Engineer: The binder covers a patch of helices and loops on a toxin from Enterobacteriaceae, where charged side chains lie among hydrophobic ones.

The target is: MKTLPATTPQTAKLCLTSADTWQMLLTRLLEQHYGLTLNDTPFSDETVIKEHIDAGIPLADAVNFLVDKYALVRIDRRGLSWQEQSSYLRLVDTQRTIKVIELWLFGVMM

The starting 82-residue minibinder is: QAAFLRSLSEAEERRYRRRIAARRAINLLRQFLAQLGPTEADYDEVFRRVDEILRASNPPFTPGELREYRRLVAAIRRRRAQ

Predicted starting complex, target first:
């Protein structure tokens, strides 16, 4: 019989140095903004994730490395010219995603 | 600090690039369809860039991706005909 771990976090804050948390956020950012799964990218390798966390690389920088490497195209932008829109992930995009997940976790704890 | 990646084999690089190319094509069409007031040159360019992606990578579309791709192409063609 499998049970869910007993999780009663002391806070609703995300720990960005946790490999599981970093991976979850990366997965959500890739799906939401680029329509990719983690398995479509080299970040499916947990060793790669751990290396980035150990190096202190921000989530946005990891995503933007993929944007440059694979010439990614964003799906969540609106604009006057499709050719002039930046494909880069901005800091605000990351902060918004973190805030949404923290509010969701707070709601679960309540 | 700059993001980095361990060395990938040529096979791994090709697999990721092919997989990602399907999504790049779809996203380009979605980004284009969201544009207000496209010119005829814009239509020509989006199809040229999509064709370039497809020729370069021959991406293995999933069935869902293929349906989305076809839907987007049809929507763009309908708007162009108006």
């Amino acid at each position: 019989m499998k049970t869910l771990p007993a999780t009663t976090p002391q806070t609703a804050k995300l720990c960005l140095t946790s490999a599981d948390t970093w991976q979850m956020l990366l997965t959500r950012l890739l799906e939401q903004h680029y329509g990719l799964t983690l398995n479509d990218t080299p970040f499916s390798d947990e060793t790669v994730i751990k290396e980035h966390i150990d190096a202190g690389i921000p989530l946005a920088d990891a995503v933007n490395f993929l944007v440059d490497k694979y010439a990614l195209v964003r799906i969540d932008r609106r604009g006057l010219s499709w050719q002039e829109q930046s494909s880069y992930l901005r800091l605000v995009d990351t902060q918004r995603t973190i805030k949404v997940i923290e509010l969701w976790l707070f709601g679960v704890m309540m | 600090q700059a993001a980095f990646l361990r060395s990938l084999s040529e096979a791994e690089e090709r697999r990721y690039r092919r997989r990602i190319a399907a999504r790049r094509a779809i996203n380009l069409l979605r980004q284009f369809l969201a544009q207000l007031g496209p010119t005829e040159a814009d239509y020509d360019e989006v199809f040229r860039r999509v064709d370039e992606i497809l020729r370069a990578s021959n991406p293995p579309f999933t069935p869902g991706e293929l349906r989305e791709y076809r839907r987007l192409v049809a929507a763009i063609r309908r708007r162009r005909a108006q």

Analyst: Every structure and outcome here is computed, not measured. Each variant is compared with the reference, the best design so far.

Engineer: Take A3E with R23Q. Binder Ala3, in the opening loop, has no steady contact. Arg23, in helix 1, hydrogen-bonds to the target's Gly35 backbone and rests against Gly35 and Leu36. Could these edits loosen the grip?

Analyst: No, the predicted grip stays about the same. Glu3 finds no partner, and Gln23 keeps the packing without the hydrogen bond. Neither edit is kept.

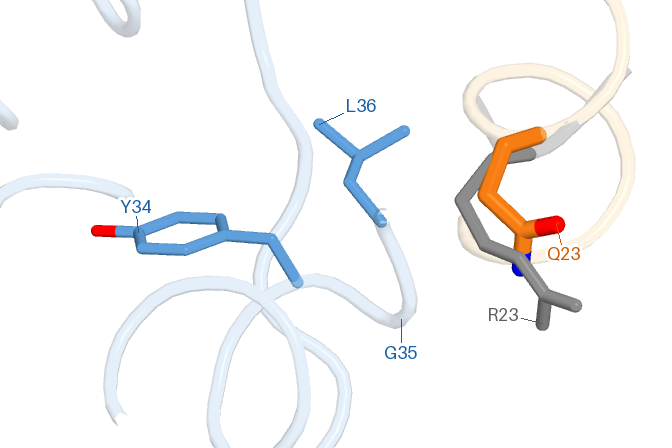
R23Q beside target Tyr34, Gly35 and Leu36, with the old side chain gray, the new one orange and target residues blue. Each close-up shows one of several predicted models, with close polar atoms joined by dashes; some don't hold up in repeat predictions, and the text doesn't count them.

Engineer: Next come I20F and R24H in helix 1. Ile20 touches target Asp40 and Tyr70, while Arg24 hydrogen-bonds to the backbone of target Tyr70 and Ala71. Is this a gain in affinity?

Analyst: No, predicted affinity falls. Phe20 additionally reaches target Leu36, Thr41 and Leu72, but His24 only grazes Val73. Lost hydrogen bonds may outweigh the extra packing, though either edit could be responsible.

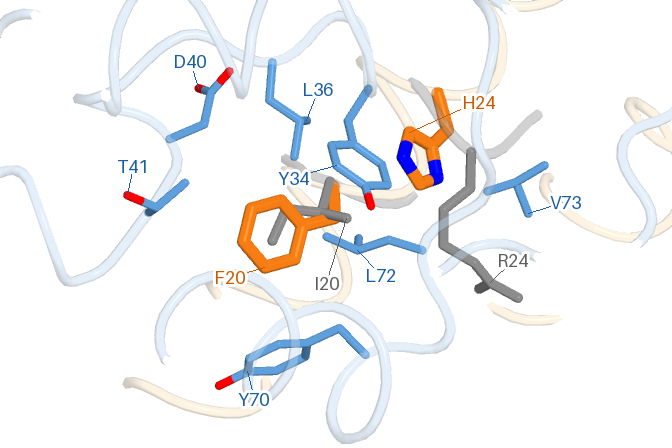
I20F and R24H near target Leu36, Asp40, Tyr70 and Val73.

Engineer: Does R23Q alone, at the contact with target Gly35 and Leu36, make a better or worse binder?

Analyst: Neither; it is predicted to stay comparable. Gln23 retains Leu36, and binder Gln31 gains a hydrogen bond to the target's Arg74 backbone, perhaps compensating.

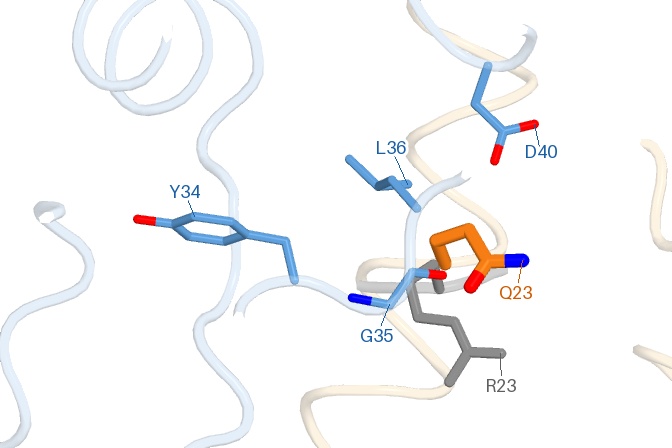
R23Q with target Gly35, Leu36 and Asp40.

Engineer: Arg49, in binder helix 2, lies against target Trp82. Is R49Q neutral for binding?

Analyst: Yes, it is predicted to be roughly neutral. Gln49 also lies against Trp82, suggesting that this contact needs no positive charge.

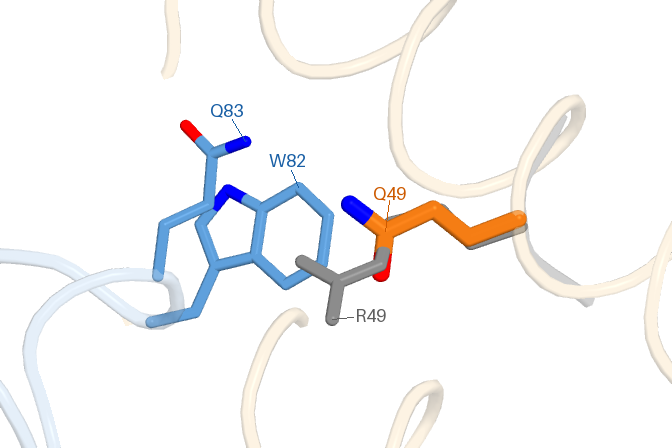
R49Q beside target Trp82 and Gln83.

Engineer: E13L and L28F both sit in helix 1. Glu13 forms a salt bridge with target Lys69 and a hydrogen bond with Tyr70; Leu28 touches target Trp82. Is the pair an upgrade?

Analyst: No, it is a large predicted downgrade, with no reliable binding pose. Leucine cannot form that salt bridge, and phenylalanine may crowd its surroundings, but their effects cannot be separated.

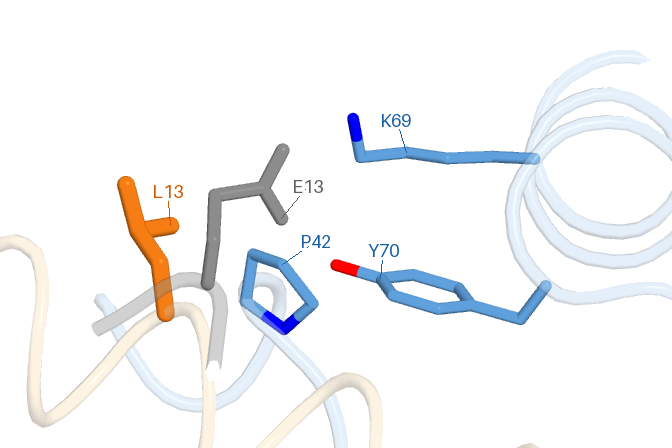
E13L overlaid on the earlier pose, near target Pro42, Lys69 and Tyr70.

Engineer: Ala2, in the binder's opening loop, has no steady contact. Does the A2P variant outperform the reference?

Analyst: Yes, it is predicted to outperform it, and becomes the new reference. Pro2 settles against target His52 and Ile57, while binder Phe4 moves from Ile57 to target Val48. Proline restricts the backbone and may help organize this loop.

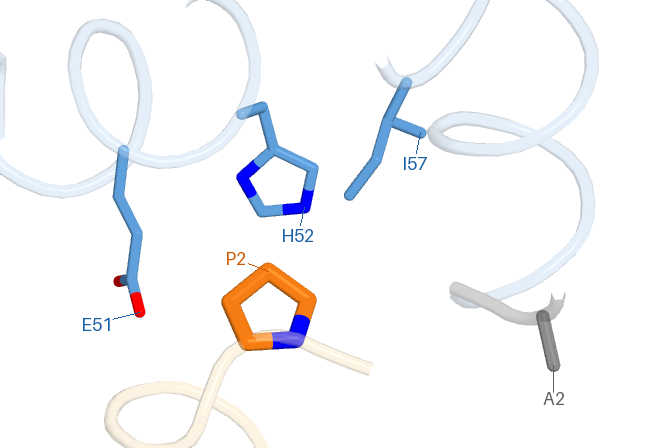
A2P with target Glu51, His52 and Ile57, the old binder overlaid on the new pose.

Engineer: Tyr16, in helix 1, sits against target Asp40, Thr41, Pro42 and Tyr70. Could Y16F cost some grip?

Analyst: No, the modelled grip is much as before. Phe16 touches the same residues, so the ring seems to matter more than the hydroxyl. The reference keeps tyrosine.

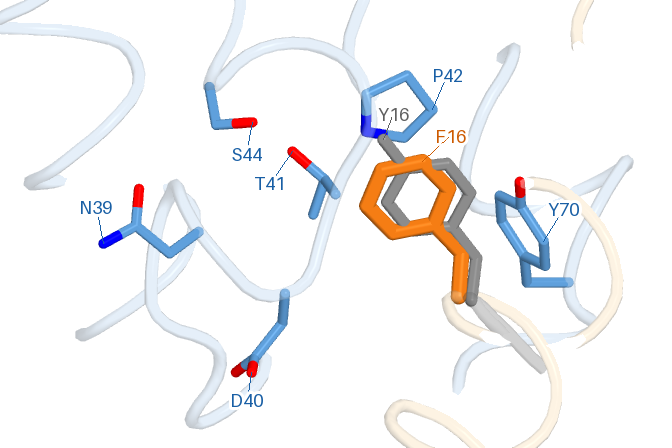
Y16F among target Asp40, Thr41, Pro42 and Tyr70.

Engineer: Further along helix 1, Arg30 leans on target Ile75. Does R30L raise affinity?

Analyst: No, predicted affinity drops sharply, and no dependable pose emerges. Leucine might seem a natural partner for isoleucine, so packing alone does not explain this.

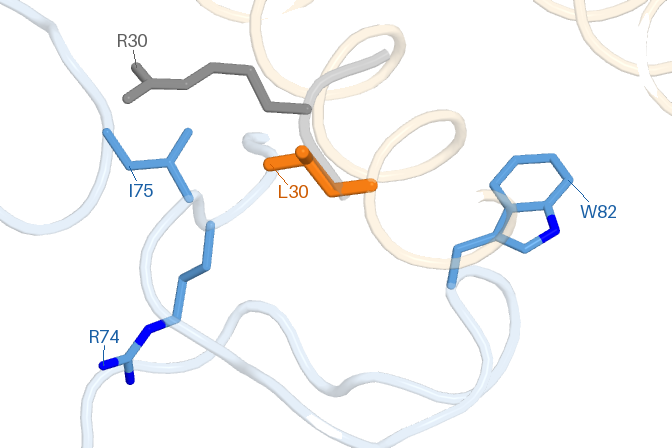
R30L overlaid on the earlier pose, near target Arg74, Ile75 and Trp82.

Engineer: Now R19Q accompanies R30L. Arg19, also in helix 1, forms a salt bridge with target Asp40 and a hydrogen bond with the Asn39 backbone; Arg30 touches Ile75. Better binder or worse?

Analyst: Far worse in the prediction, with the pose uncertain. Glutamine gives up the charge pairing, but R30L alone does similar damage, so the cost of R19Q is unknown.

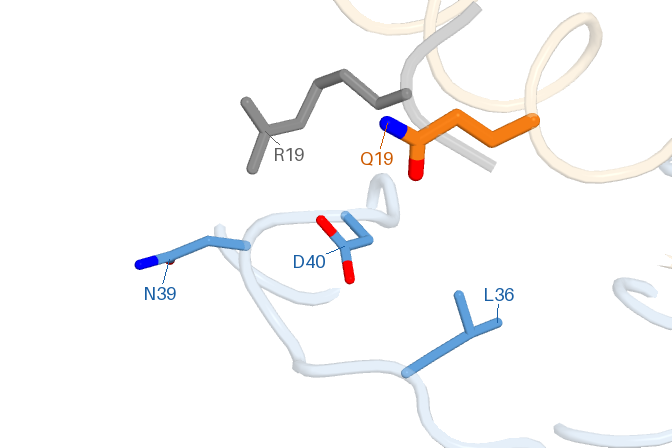
R19Q overlaid on the earlier pose, near target Leu36, Asn39 and Asp40.

Engineer: Consider Q1P with F32I. Gln1, at the binder's tip, touches target Phe65, and Phe32, in helix 1, touches target Trp82. Is this change neutral?

Analyst: No, it is predicted to be beneficial, and both edits join A2P in the reference. Neither new residue makes a steady contact. Instead, binder Ile20 gains target Leu72, Arg23 gains target Asp40, and Arg24 trades its hydrogen bond to target Tyr70 for packing on Val73. Helix 1 may sit more favorably, though neither edit can be credited alone.

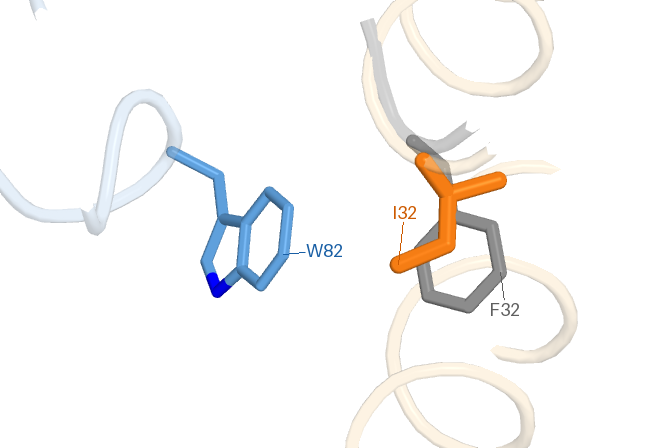
F32I near target Trp82, the old binder overlaid on the new pose.

Engineer: Ala21, in helix 1, has no steady target contact. Is A21G an upgrade?

Analyst: No, it is a predicted downgrade. Gly21 makes no contact either, but those newly gained packing contacts disappear. Glycine favors helices less than alanine does, which may unsettle its neighbors.

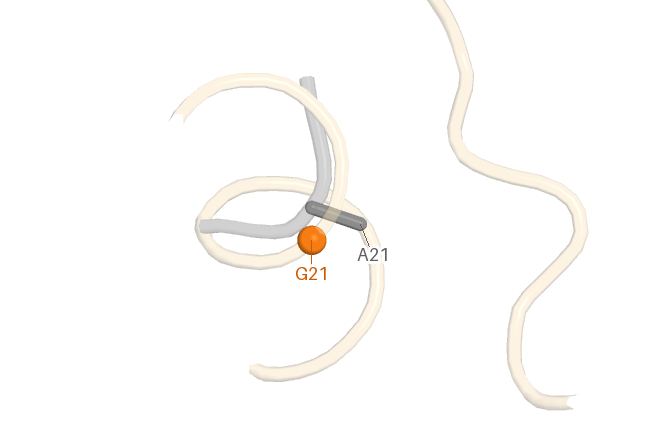
A21G, with no target residue close enough to draw.

Engineer: What about Q31A with R49K? Gln31, in helix 1, only brushes target Arg74, Ile75 and Ser81, and Arg49 rests on Trp82. Does this variant outperform the reference?

Analyst: No, it is predicted to underperform badly. Lys49 keeps Trp82 and Ala31 still brushes Arg74 and Ile75, yet the pose shifts and binder Arg6 loses its salt bridge with target Asp45. The local contacts offer little explanation.

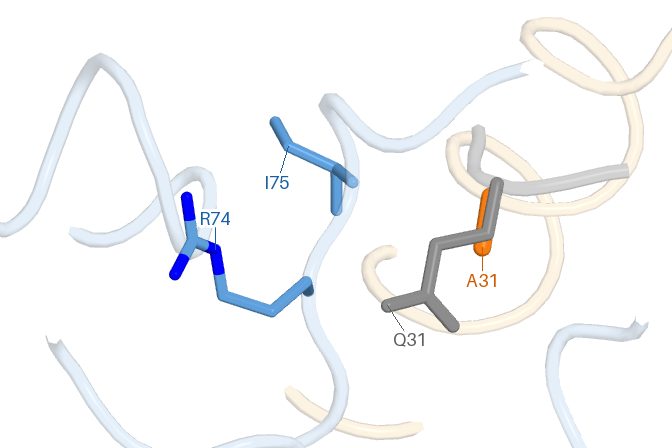
Q31A near target Arg74 and Ile75, the old binder overlaid on the new pose.

Engineer: In this reference, Arg23 hydrogen-bonds to the target's Gly35 backbone and touches Leu36 and Asp40. Could R23Q loosen the grip here?

Analyst: Yes, the predicted grip loosens greatly, leaving no trustworthy pose. The starting design tolerates this edit, so arginine's value appears to depend on context, perhaps because its positive charge now lies against acidic Asp40.

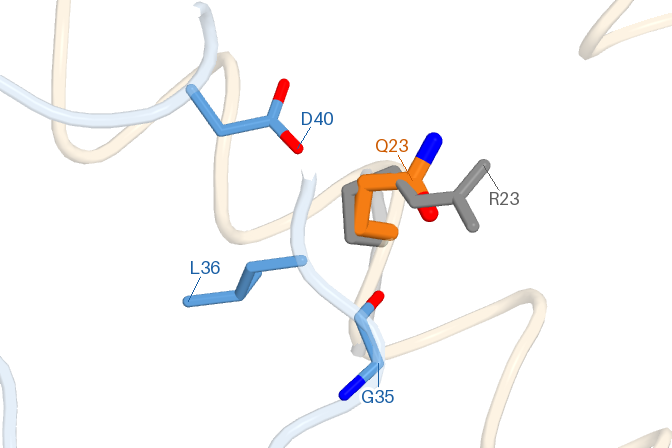
R23Q overlaid on the earlier pose, near target Gly35, Leu36 and Asp40.

Engineer: Does Q31A by itself, at that light contact with target Arg74, Ile75 and Ser81, improve affinity?

Analyst: No, computed affinity falls steeply. The binder shifts, Ala31 lands on target Leu36, and binder Phe4 loses target Pro42, Phe43 and His52. Q31A therefore does harm without R49K. Glutamine may help position the helix, though its faint contacts do not show how.

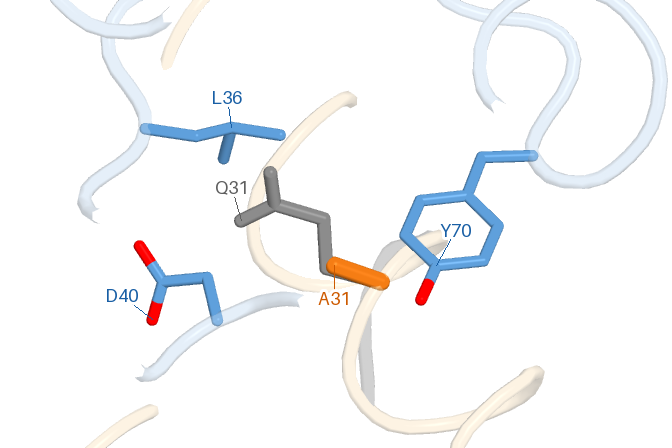
Q31A with target Leu36, Asp40 and Tyr70, the old binder overlaid on the new pose.

Engineer: Combine Y16F and R23Q. Tyr16 covers target Asp40, Thr41, Pro42 and Tyr70, while Arg23 meets Gly35, Leu36 and Asp40. Is the binder better or worse?

Analyst: It is predicted to be much worse, with no convincing pose. R23Q alone could account for that, so this says little about Phe16.

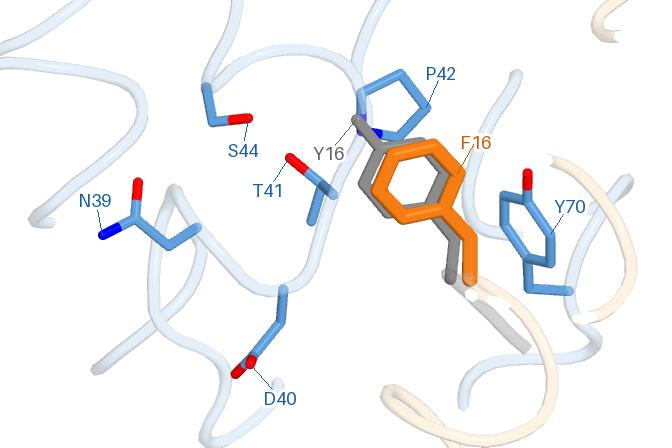
Y16F near target Asp40, Thr41, Pro42 and Tyr70.

Engineer: Binder Arg24 rests on target Val73, and Arg49 on target Trp82. Is R24D with R49M neutral?

Analyst: No, the pair is predicted to be strongly detrimental, and the pose is unresolved. Short, negative aspartate probably suits the hydrophobic Val73 contact poorly, but Met49 may contribute too.

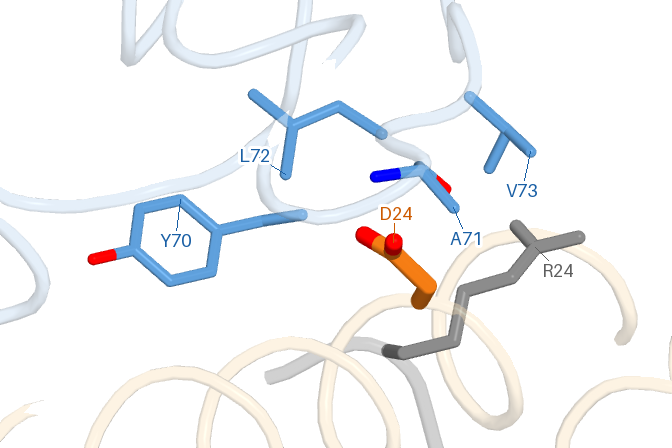
R24D near target Tyr70, Ala71, Leu72 and Val73.

Engineer: Binder Arg30 has no steady target contact in this reference. Is R30L an upgrade here?

Analyst: No, it is again a large predicted downgrade, without a credible pose. Contacts do not explain it; arginine's charge or its role within the binder may matter.

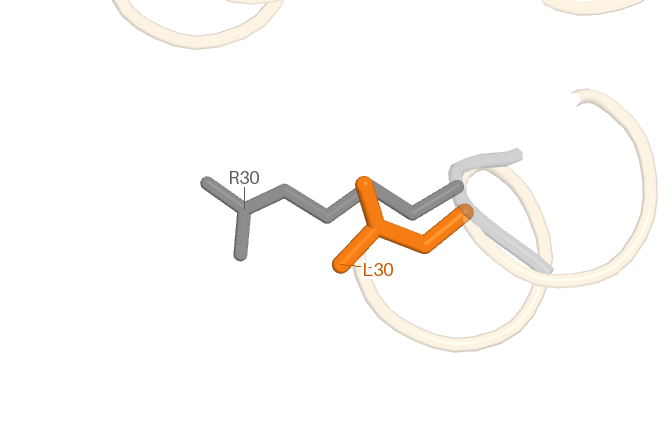
R30L, with no target residue close enough to draw.

Engineer: Which design is best overall?

Analyst: The one carrying Q1P, A2P and F32I. It is predicted to bind far better than the start, with a confidently modelled interface, although none of those residues ends up in steady contact with the target.

Its sequence is: PPAFLRSLSEAEERRYRRRIAARRAINLLRQILAQLGPTEADYDEVFRRVDEILRASNPPFTPGELREYRRLVAAIRRRRAQ

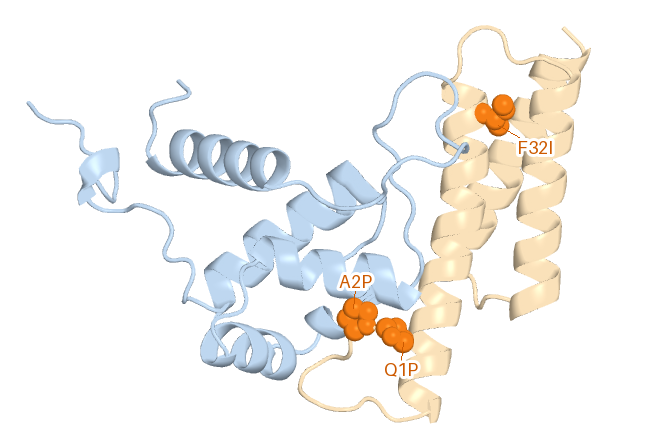
The whole final complex, target pale blue and binder pale orange, with side chains that differ from the start as orange spheres.

Engineer: What does this target want from a binder?

Analyst: The predictions favor hydrophobic packing flanked by charge pairs. Binder Phe4 fits among target Pro42, Phe43, Val48 and His52, with Leu5 against target Ile57. An aromatic ring at binder position 16 covers target Pro42 and Tyr70, and Ile20 meets target Leu36, Tyr70 and Leu72. Binder Arg6, Glu13 and Arg19 pair with target Asp45, Lys69 and Asp40, respectively, although no variant isolates their value. Binder Arg23 and Asn27 hydrogen-bond to the target's Gly35 backbone, while Val46 and Arg49 meet target Trp82, a contact that tolerates glutamine at 49 in the starting design.

The predictions also favor keeping the binder's Pro1, Pro2 and Ile32, along with its long, positive Arg23 and, less certainly, Arg24. They argue against glycine at 21, leucine at 30 and alanine at 31, positions that appear to matter despite little or no contact with the target.